The target is an ADP-ribose pyrophosphatase from Cytophagales, possibly a single domain of the enzyme. Its binding site is built mostly from strands, with some adjoining loops, and the binder is a nanobody. All structures and binding effects described here are computed, and none is measured in a laboratory.

Target sequence: MEKQVEVTVSAIIFNSKHEVLLCQSSKWNNQWVIPGGHVEYSEKLEDALKREVLEETGLNVRDISIASLQESIDSDSFHQPRHMLFIDYFCNTDEVDVQLNDEADRFEWVD

Starting nanobody: QVQLVESGGGSVQAGGSLRLSCAASGNVSSVNAYGWFRQAPGKEREGVAALFLLSGITYYADSVKGRFTVSLDNAKNTVYLQMNSLKPEDTALYYCAALELIYLSPSFPRTVKYYWGQGTQVTVSA

The predicted pose of the binder on its target:
Amino acid sequence: MEKQVEVTVSAIIFNSKHEVLLCQSSKWNNQWVIPGGHVEYSEKLEDALKREVLEETGLNVRDISIASLQESIDSDSFHQPRHMLFIDYFCNTDEVDVQLNDEADRFEWVD
Amino acid sequence: QVQLVESGGGSVQAGGSLRLSCAASGNVSSVNAYGWFRQAPGKEREGVAALFLLSGITYYADSVKGRFTVSLDNAKNTVYLQMNSLKPEDTALYYCAALELIYLSPSFPRTVKYYWGQGTQVTVSA
């Protein structure tokens, strides 16, 4: 009842130059990461991806296709066993203006 | 670590065809997508074609749609770009690229890394 399989989505977002958006977050030890988050109850995977990207970067994305699916059963880092599915997507944006929320401090388009 | 070596470039008359090859070596099982880019003198590098491995989806720039085809030979770990109906505007240095999704510790955040070849020249004369 308390234990669940957690599902996350994350986005490899290409711009028109085929550069990828990376965001720097103090939450992740100032590492440069792709945006993403948890899928919520009753939410389709693609809708979760669009929501998380829009919330975190202000971007609307299209042409969503699966890049990777990974499973992790990890009890090390936070003293709790977690069973996670990570679903990573390729997607495109036609927009150039990135507006970060509080999840990240900086962004860069990386070729 | 992934190493990419392009070959197959050369000179051809407009309307002709060329096939570029990109031999991938090293940790190739970690690659999530391959792509072809090109750079003409005095211009920025632009994307030409991509192959997304898990989905099998291909992408093409509008300027090359219907003329170029990207493919992968898994047995040889070699990506091809078949270029037909070549135009002088296709003249450029062509690069192969690979994209790897990297899982960061401690387990949750992700990043990506590009790997690039050295390029192969394509010249299309009128």

Numbering runs sequentially along each chain, without an antibody scheme. Each step makes substitutions in the nanobody and is compared with the template, the best design so far.

What does Ile57Ser in CDR2 do?

Result: It scores level with the template and is dropped. Both side chains only graze target Ser65, so little changes locally, although binder Tyr103 gains a hydrogen bond to target Asp88.

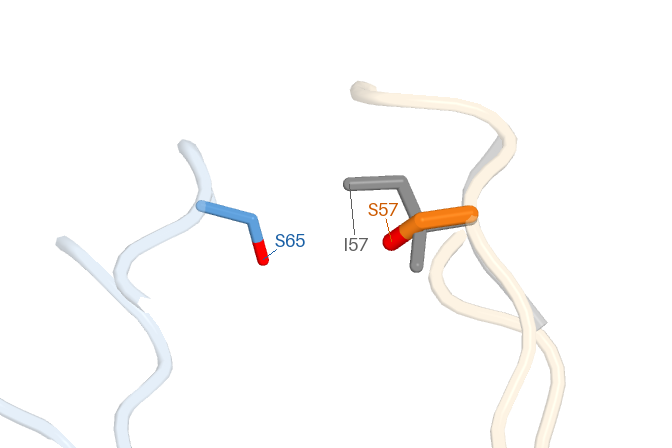
Ile57Ser beside target Ser65, with the old side chain gray, the new one orange and target residues blue. Dashes in these pictures mark polar contacts in a single prediction; the text follows the consensus of the predictions, so the two can differ.

How does Arg110Leu in CDR3 fare?

Result: It is predicted to diminish binding greatly. The arginine lies against target Ile34, Phe86 and Asp88, forming a backbone hydrogen bond with Ile34 and a salt bridge with Asp88. Leucine cannot pair with that acid, but the variant has no reliable pose to examine.

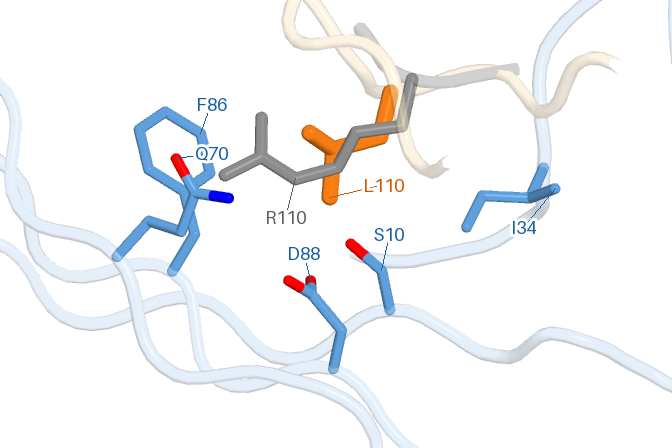
Arg110Leu with target Ile34, Phe86 and Asp88.

What follows from Tyr103Asp in CDR3?

Result: The design scores far below the template. Tyrosine hydrogen-bonds to target Ser68 and Gln70, whereas the short aspartate merely brushes target Phe86. Binder Leu99 also loses target Phe14. Lost reach, and perhaps repulsion from target Asp88, may be responsible.

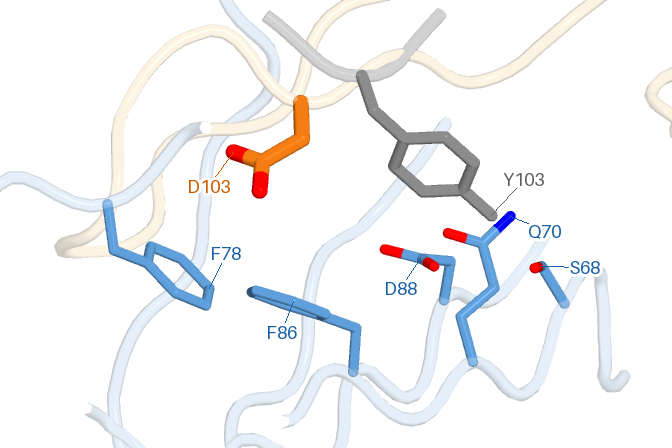
Tyr103Asp with target Ser68, Gln70, Phe86 and Asp88.

What about Arg110Met in CDR3?

Result: It comes out behind in the prediction. Methionine keeps the backbone bond to target Ile34 and still touches Ile34 and Asp88, but loses Phe86 and the salt bridge. A long, flexible chain apparently replaces arginine only partly without its charge.

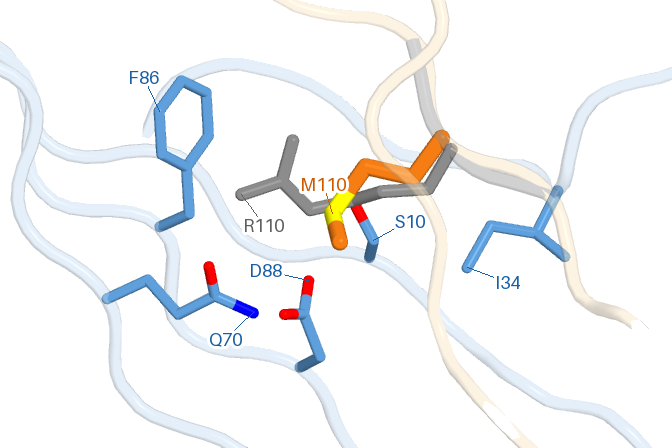
Arg110Met with target Ile34, Phe86 and Asp88.

Does Leu101Ile in CDR3 change the prediction?

Result: It is predicted to be harmless, with no real gain, so leucine stays. The similarly sized isoleucine keeps the contacts with target Ile12 and Asp88 and adds Ala67.

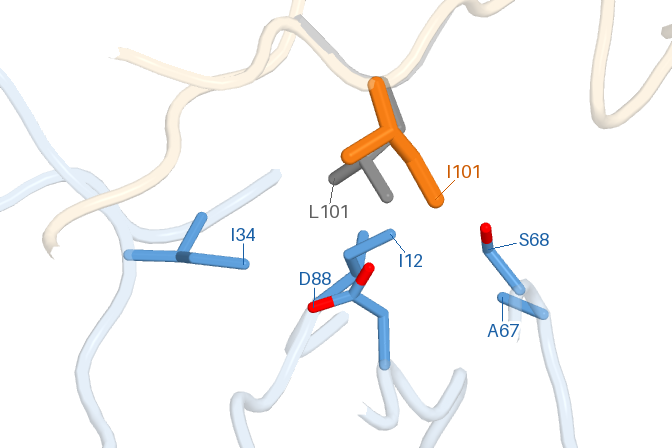
Leu101Ile with target Ile12, Ala67 and Asp88.

Where does Tyr114Leu in CDR3 leave the design?

Result: It scores below the template. Tyrosine hydrogen-bonds to the backbone of target His18 and rests against Val20 and Asp111. Leucine offers no side-chain hydrogen bond and only skims target Val110 and Asp111. New contacts from binder Leu99 to target Phe90 and binder Ser107 to target Phe78 do not appear to compensate.

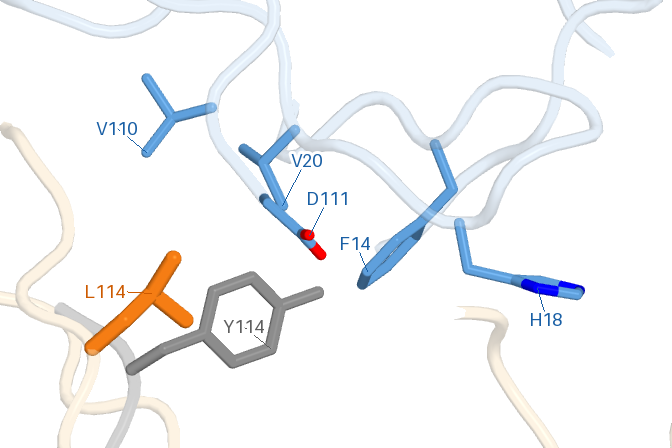
Tyr114Leu with target His18, Val20, Val110 and Asp111.

How does Tyr114Arg in CDR3 compare?

Result: It is predicted to boost binding greatly and becomes the template. Arginine keeps the bond to target His18's backbone and the contact with Asp111, while giving up Val20. Positive charge near Asp111 may help, but no salt bridge appears, so the contacts do not fully explain the gain.

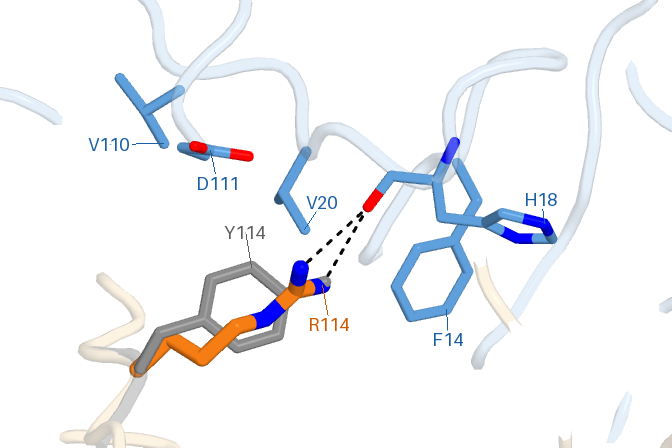
Tyr114Arg with target His18, Val20 and Asp111.

What happens when Ala33Arg in CDR1 joins Ser107Arg and Phe108Leu in CDR3?

Result: The combination is predicted to be very harmful. Arg33 adds target Phe14 to alanine's contact with Phe90. Arg107 leaves target Trp28 for a salt bridge with Asp74, but approaches the like-charged Arg82. Leu108 keeps only Trp28 from phenylalanine's patch of target Thr8, Trp28, Met84 and Phe86. Binder Phe52 also loses target Phe14, and binder Arg114 loses target Asp111. No substitution can be blamed alone.

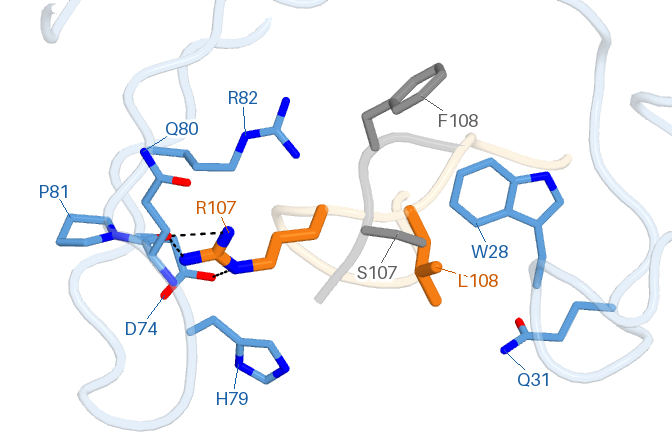
Ser107Arg and Phe108Leu with target Trp28, Asp74 and Arg82.

How do Phe108Ala, Val112Thr and Arg114Pro, all in CDR3, perform together?

Result: They score far below the template, and the pose is too uncertain to interpret. They remove the ring at 108, add polarity where valine meets target Ile12 and Val20, and replace the hydrogen-bond donor facing target His18. Any of these could contribute.

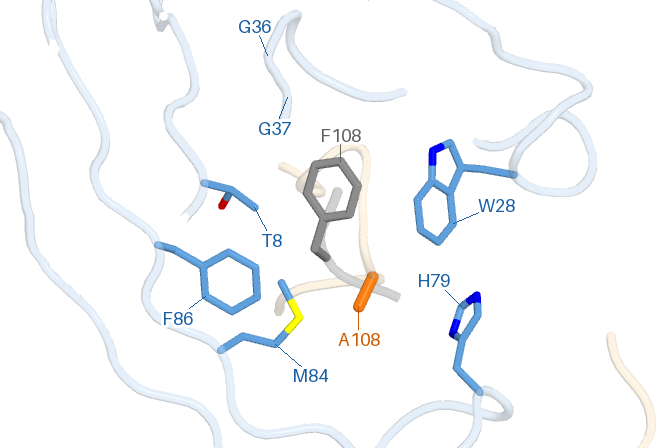
Phe108Ala with target Thr8, Trp28, Met84 and Phe86.

What is the effect of Leu104Phe in CDR3?

Result: The prediction is essentially unchanged, and leucine stays. Either residue leans on target Gln31, and the larger ring finds no additional partner.

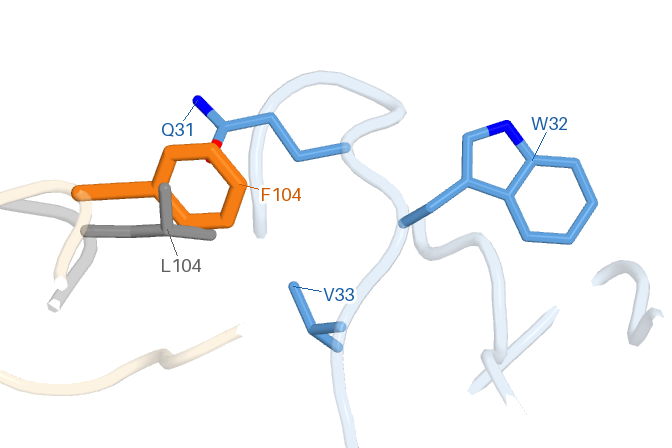
Leu104Phe beside target Gln31.

What does Ser107Gly do in CDR3?

Result: It comes out ahead in the prediction and is carried forward. Glycine nearly gives up serine's contact with target Trp28, and binder Phe108 loses target Thr8. However, binder Tyr103 gains hydrogen bonds to target Ser68 and Asp88 and contact with Gln70. Glycine's flexibility may let the loop settle more favorably.

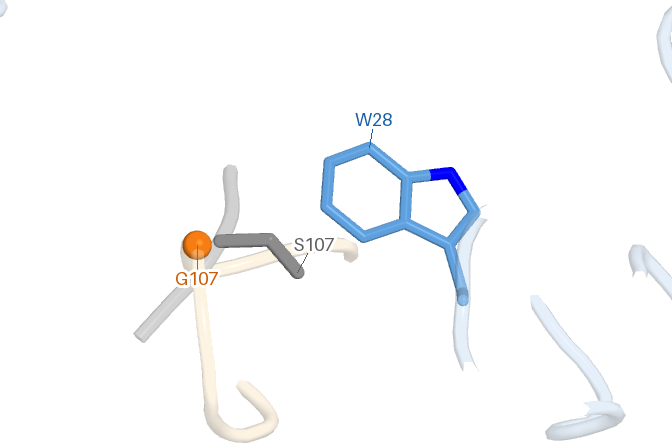
Ser107Gly beside target Trp28.

How does Phe52Trp in CDR2 turn out?

Result: It is predicted to diminish binding. Both rings touch target Phe14 and Phe90, but hydrogen bonds vanish from binder Tyr103 to target Asp88 and from binder Arg110 to target Thr8. The extra bulk may shift the nanobody.

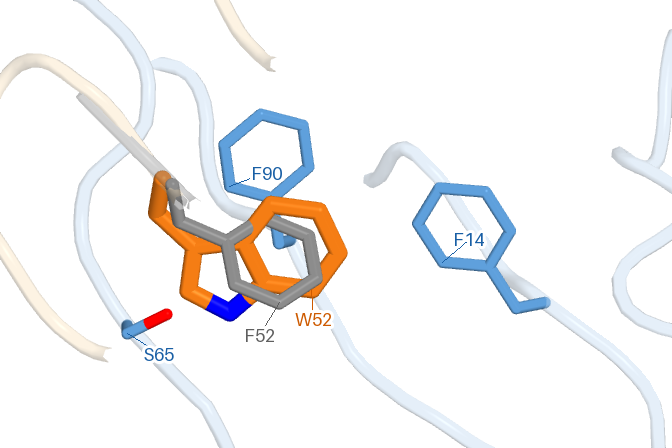
Phe52Trp with target Phe14 and Phe90.

What comes of Asn32Gln in CDR1?

Result: It scores about even with the template and is not kept. The longer amide trades a hydrogen bond to target Ala67's backbone for contact with Phe90, while binder Leu101 loses target Ile12. That hydrogen bond seems replaceable.

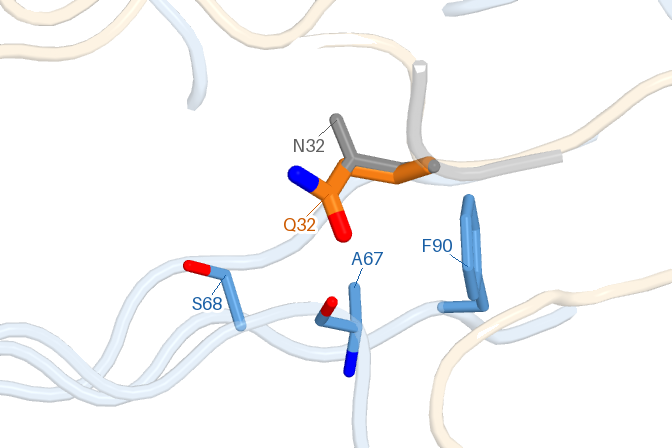
Asn32Gln with target Ala67 and Phe90.

What do Tyr103Asp, Leu104Ser and Thr111Val do together in CDR3?

Result: They fall far behind in the prediction, with no dependable pose. In the template, Tyr103 engages target Ser68, Gln70, Phe86 and Asp88, Leu104 meets target Gln31, and Thr111 hydrogen-bonds to target Trp32's backbone. Tyr103Asp was very harmful alone in the earlier prediction and could suffice, leaving the others' effects unknown.

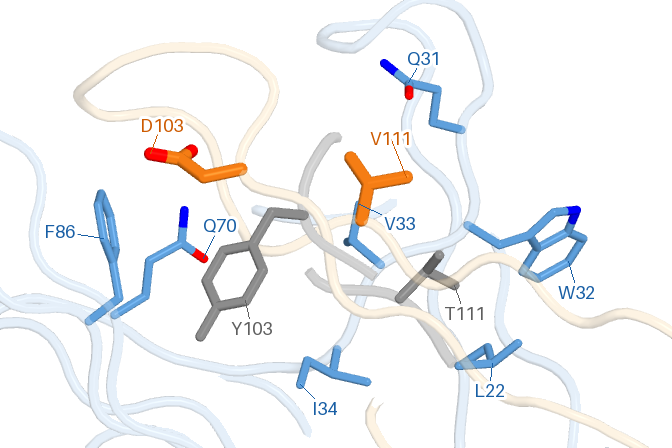
Tyr103Asp and Thr111Val with target Trp32, Gln70 and Phe86.

Does Ile57Thr in CDR2 make a difference?

Result: It is predicted to be neutral, and the template stands. Like isoleucine and serine, threonine makes only glancing contact with target Ser65.

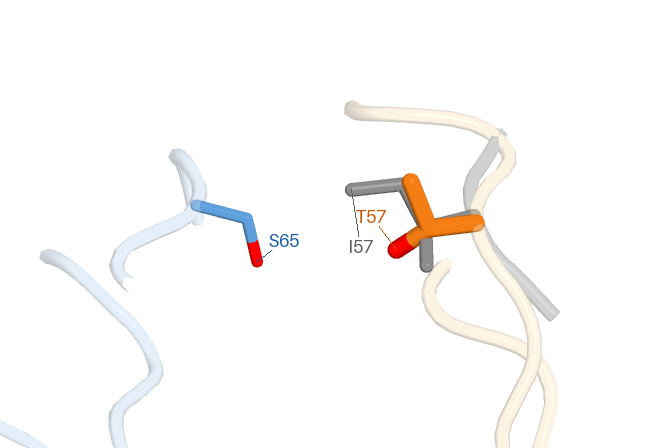
Ile57Thr beside target Ser65.

How does Ala33Glu in CDR1 fare with Phe52Asn and Ile57Thr in CDR2?

Result: The set is predicted to be helpful and becomes the template. Glu33 keeps target Phe90 and adds a hydrogen bond to His18. Asn52 gives up target Phe14, keeps Phe90, and hydrogen-bonds to Ser65 and the Ile66 backbone. Thr57 now bonds to target Ser65 too. In the framework, Glu44 gains a salt bridge and Gly47 a backbone bond with target Lys17, though Glu44 nears the like-charged target Glu19. This polar network may explain the gain, but no single substitution can be credited.

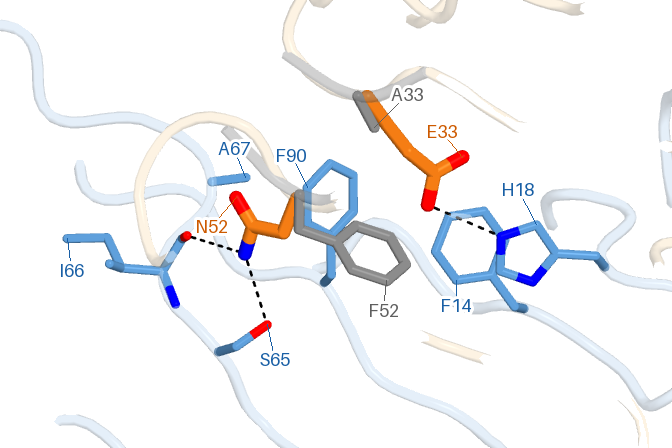
Ala33Glu and Phe52Asn with target His18, Ser65, Ile66 and Phe90.

What happens with Leu101Tyr in CDR3?

Result: It scores far below the template. The nanobody adopts a different pose, with residue 101 leaving target Ile12 and Asp88 and bonding through its backbone to target Gln31. A space that accepts leucine or isoleucine is probably too tight for tyrosine.

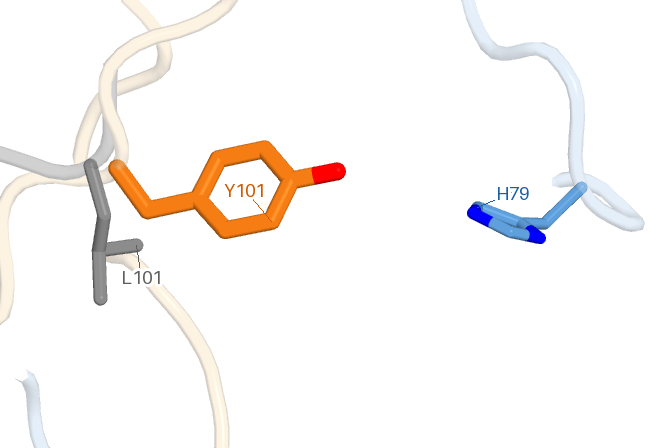
Leu101Tyr near target His79, with the old binder laid onto the new pose.

What does Asn52Ala in CDR2 do?

Result: It ties with the template in the prediction, so asparagine stays. Alanine keeps target Phe90 but loses the bonds to Ser65 and Ile66, and binder Leu54 loses target Ala67. Asparagine's hydrogen bonds therefore seem dispensable.

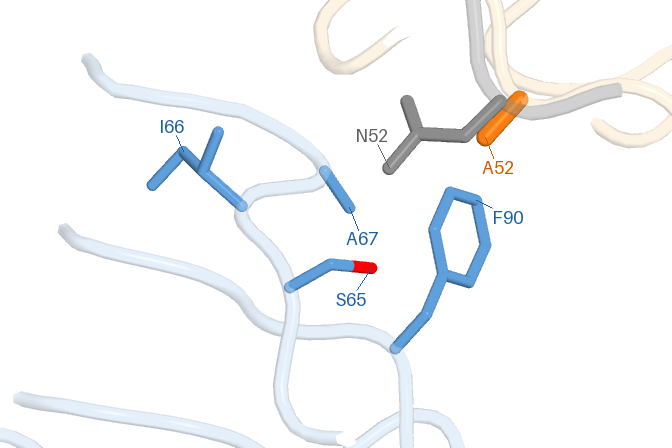
Asn52Ala with target Ser65, Ile66 and Phe90.

The best design overall carries Ala33Glu, Phe52Asn, Ile57Thr, Ser107Gly and Tyr114Arg. It scores far above the start, and its interface is predicted with confidence.

Final nanobody: QVQLVESGGGSVQAGGSLRLSCAASGNVSSVNEYGWFRQAPGKEREGVAALNLLSGTTYYADSVKGRFTVSLDNAKNTVYLQMNSLKPEDTALYYCAALELIYLSPGFPRTVKRYWGQGTQVTVSA

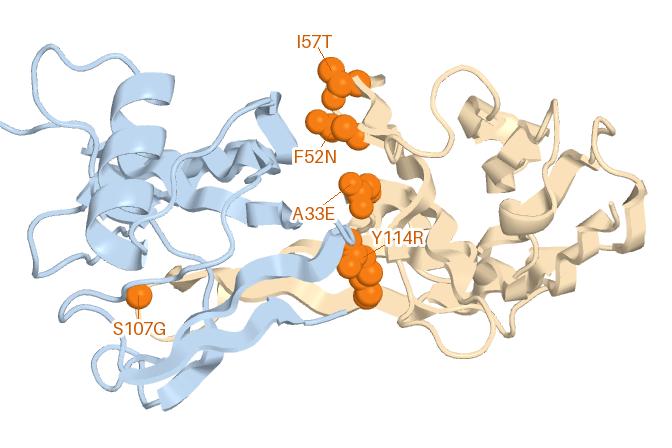
The final complex, with the target pale blue, the binder pale orange and side chains that differ from the start as orange spheres.

Against this target, the predictions favor an interface carried by CDR3: arginine at binder position 110 to pair with target Asp88, tyrosine at 103 to reach target Gln70, Phe86 and Asp88, and leucine or isoleucine at 101 against target Ile12. At 114 they favor a long hydrogen-bond donor toward target His18, with arginine the best tried, and at 107 glycine over serine. Binder Phe108 seems worth keeping, though it is changed only in combinations.

Outside CDR3, the predictions favor binder Glu33, Asn52 and Thr57 as a group facing target His18, Ser65 and Phe90, with alanine about as good at 52. Binder positions 32, 57 and 104 tolerate the alternatives tried. The predictions argue against uncharged replacements at 110, aspartate at 103, leucine at 114, and added bulk in the form of tyrosine at 101 or tryptophan at 52.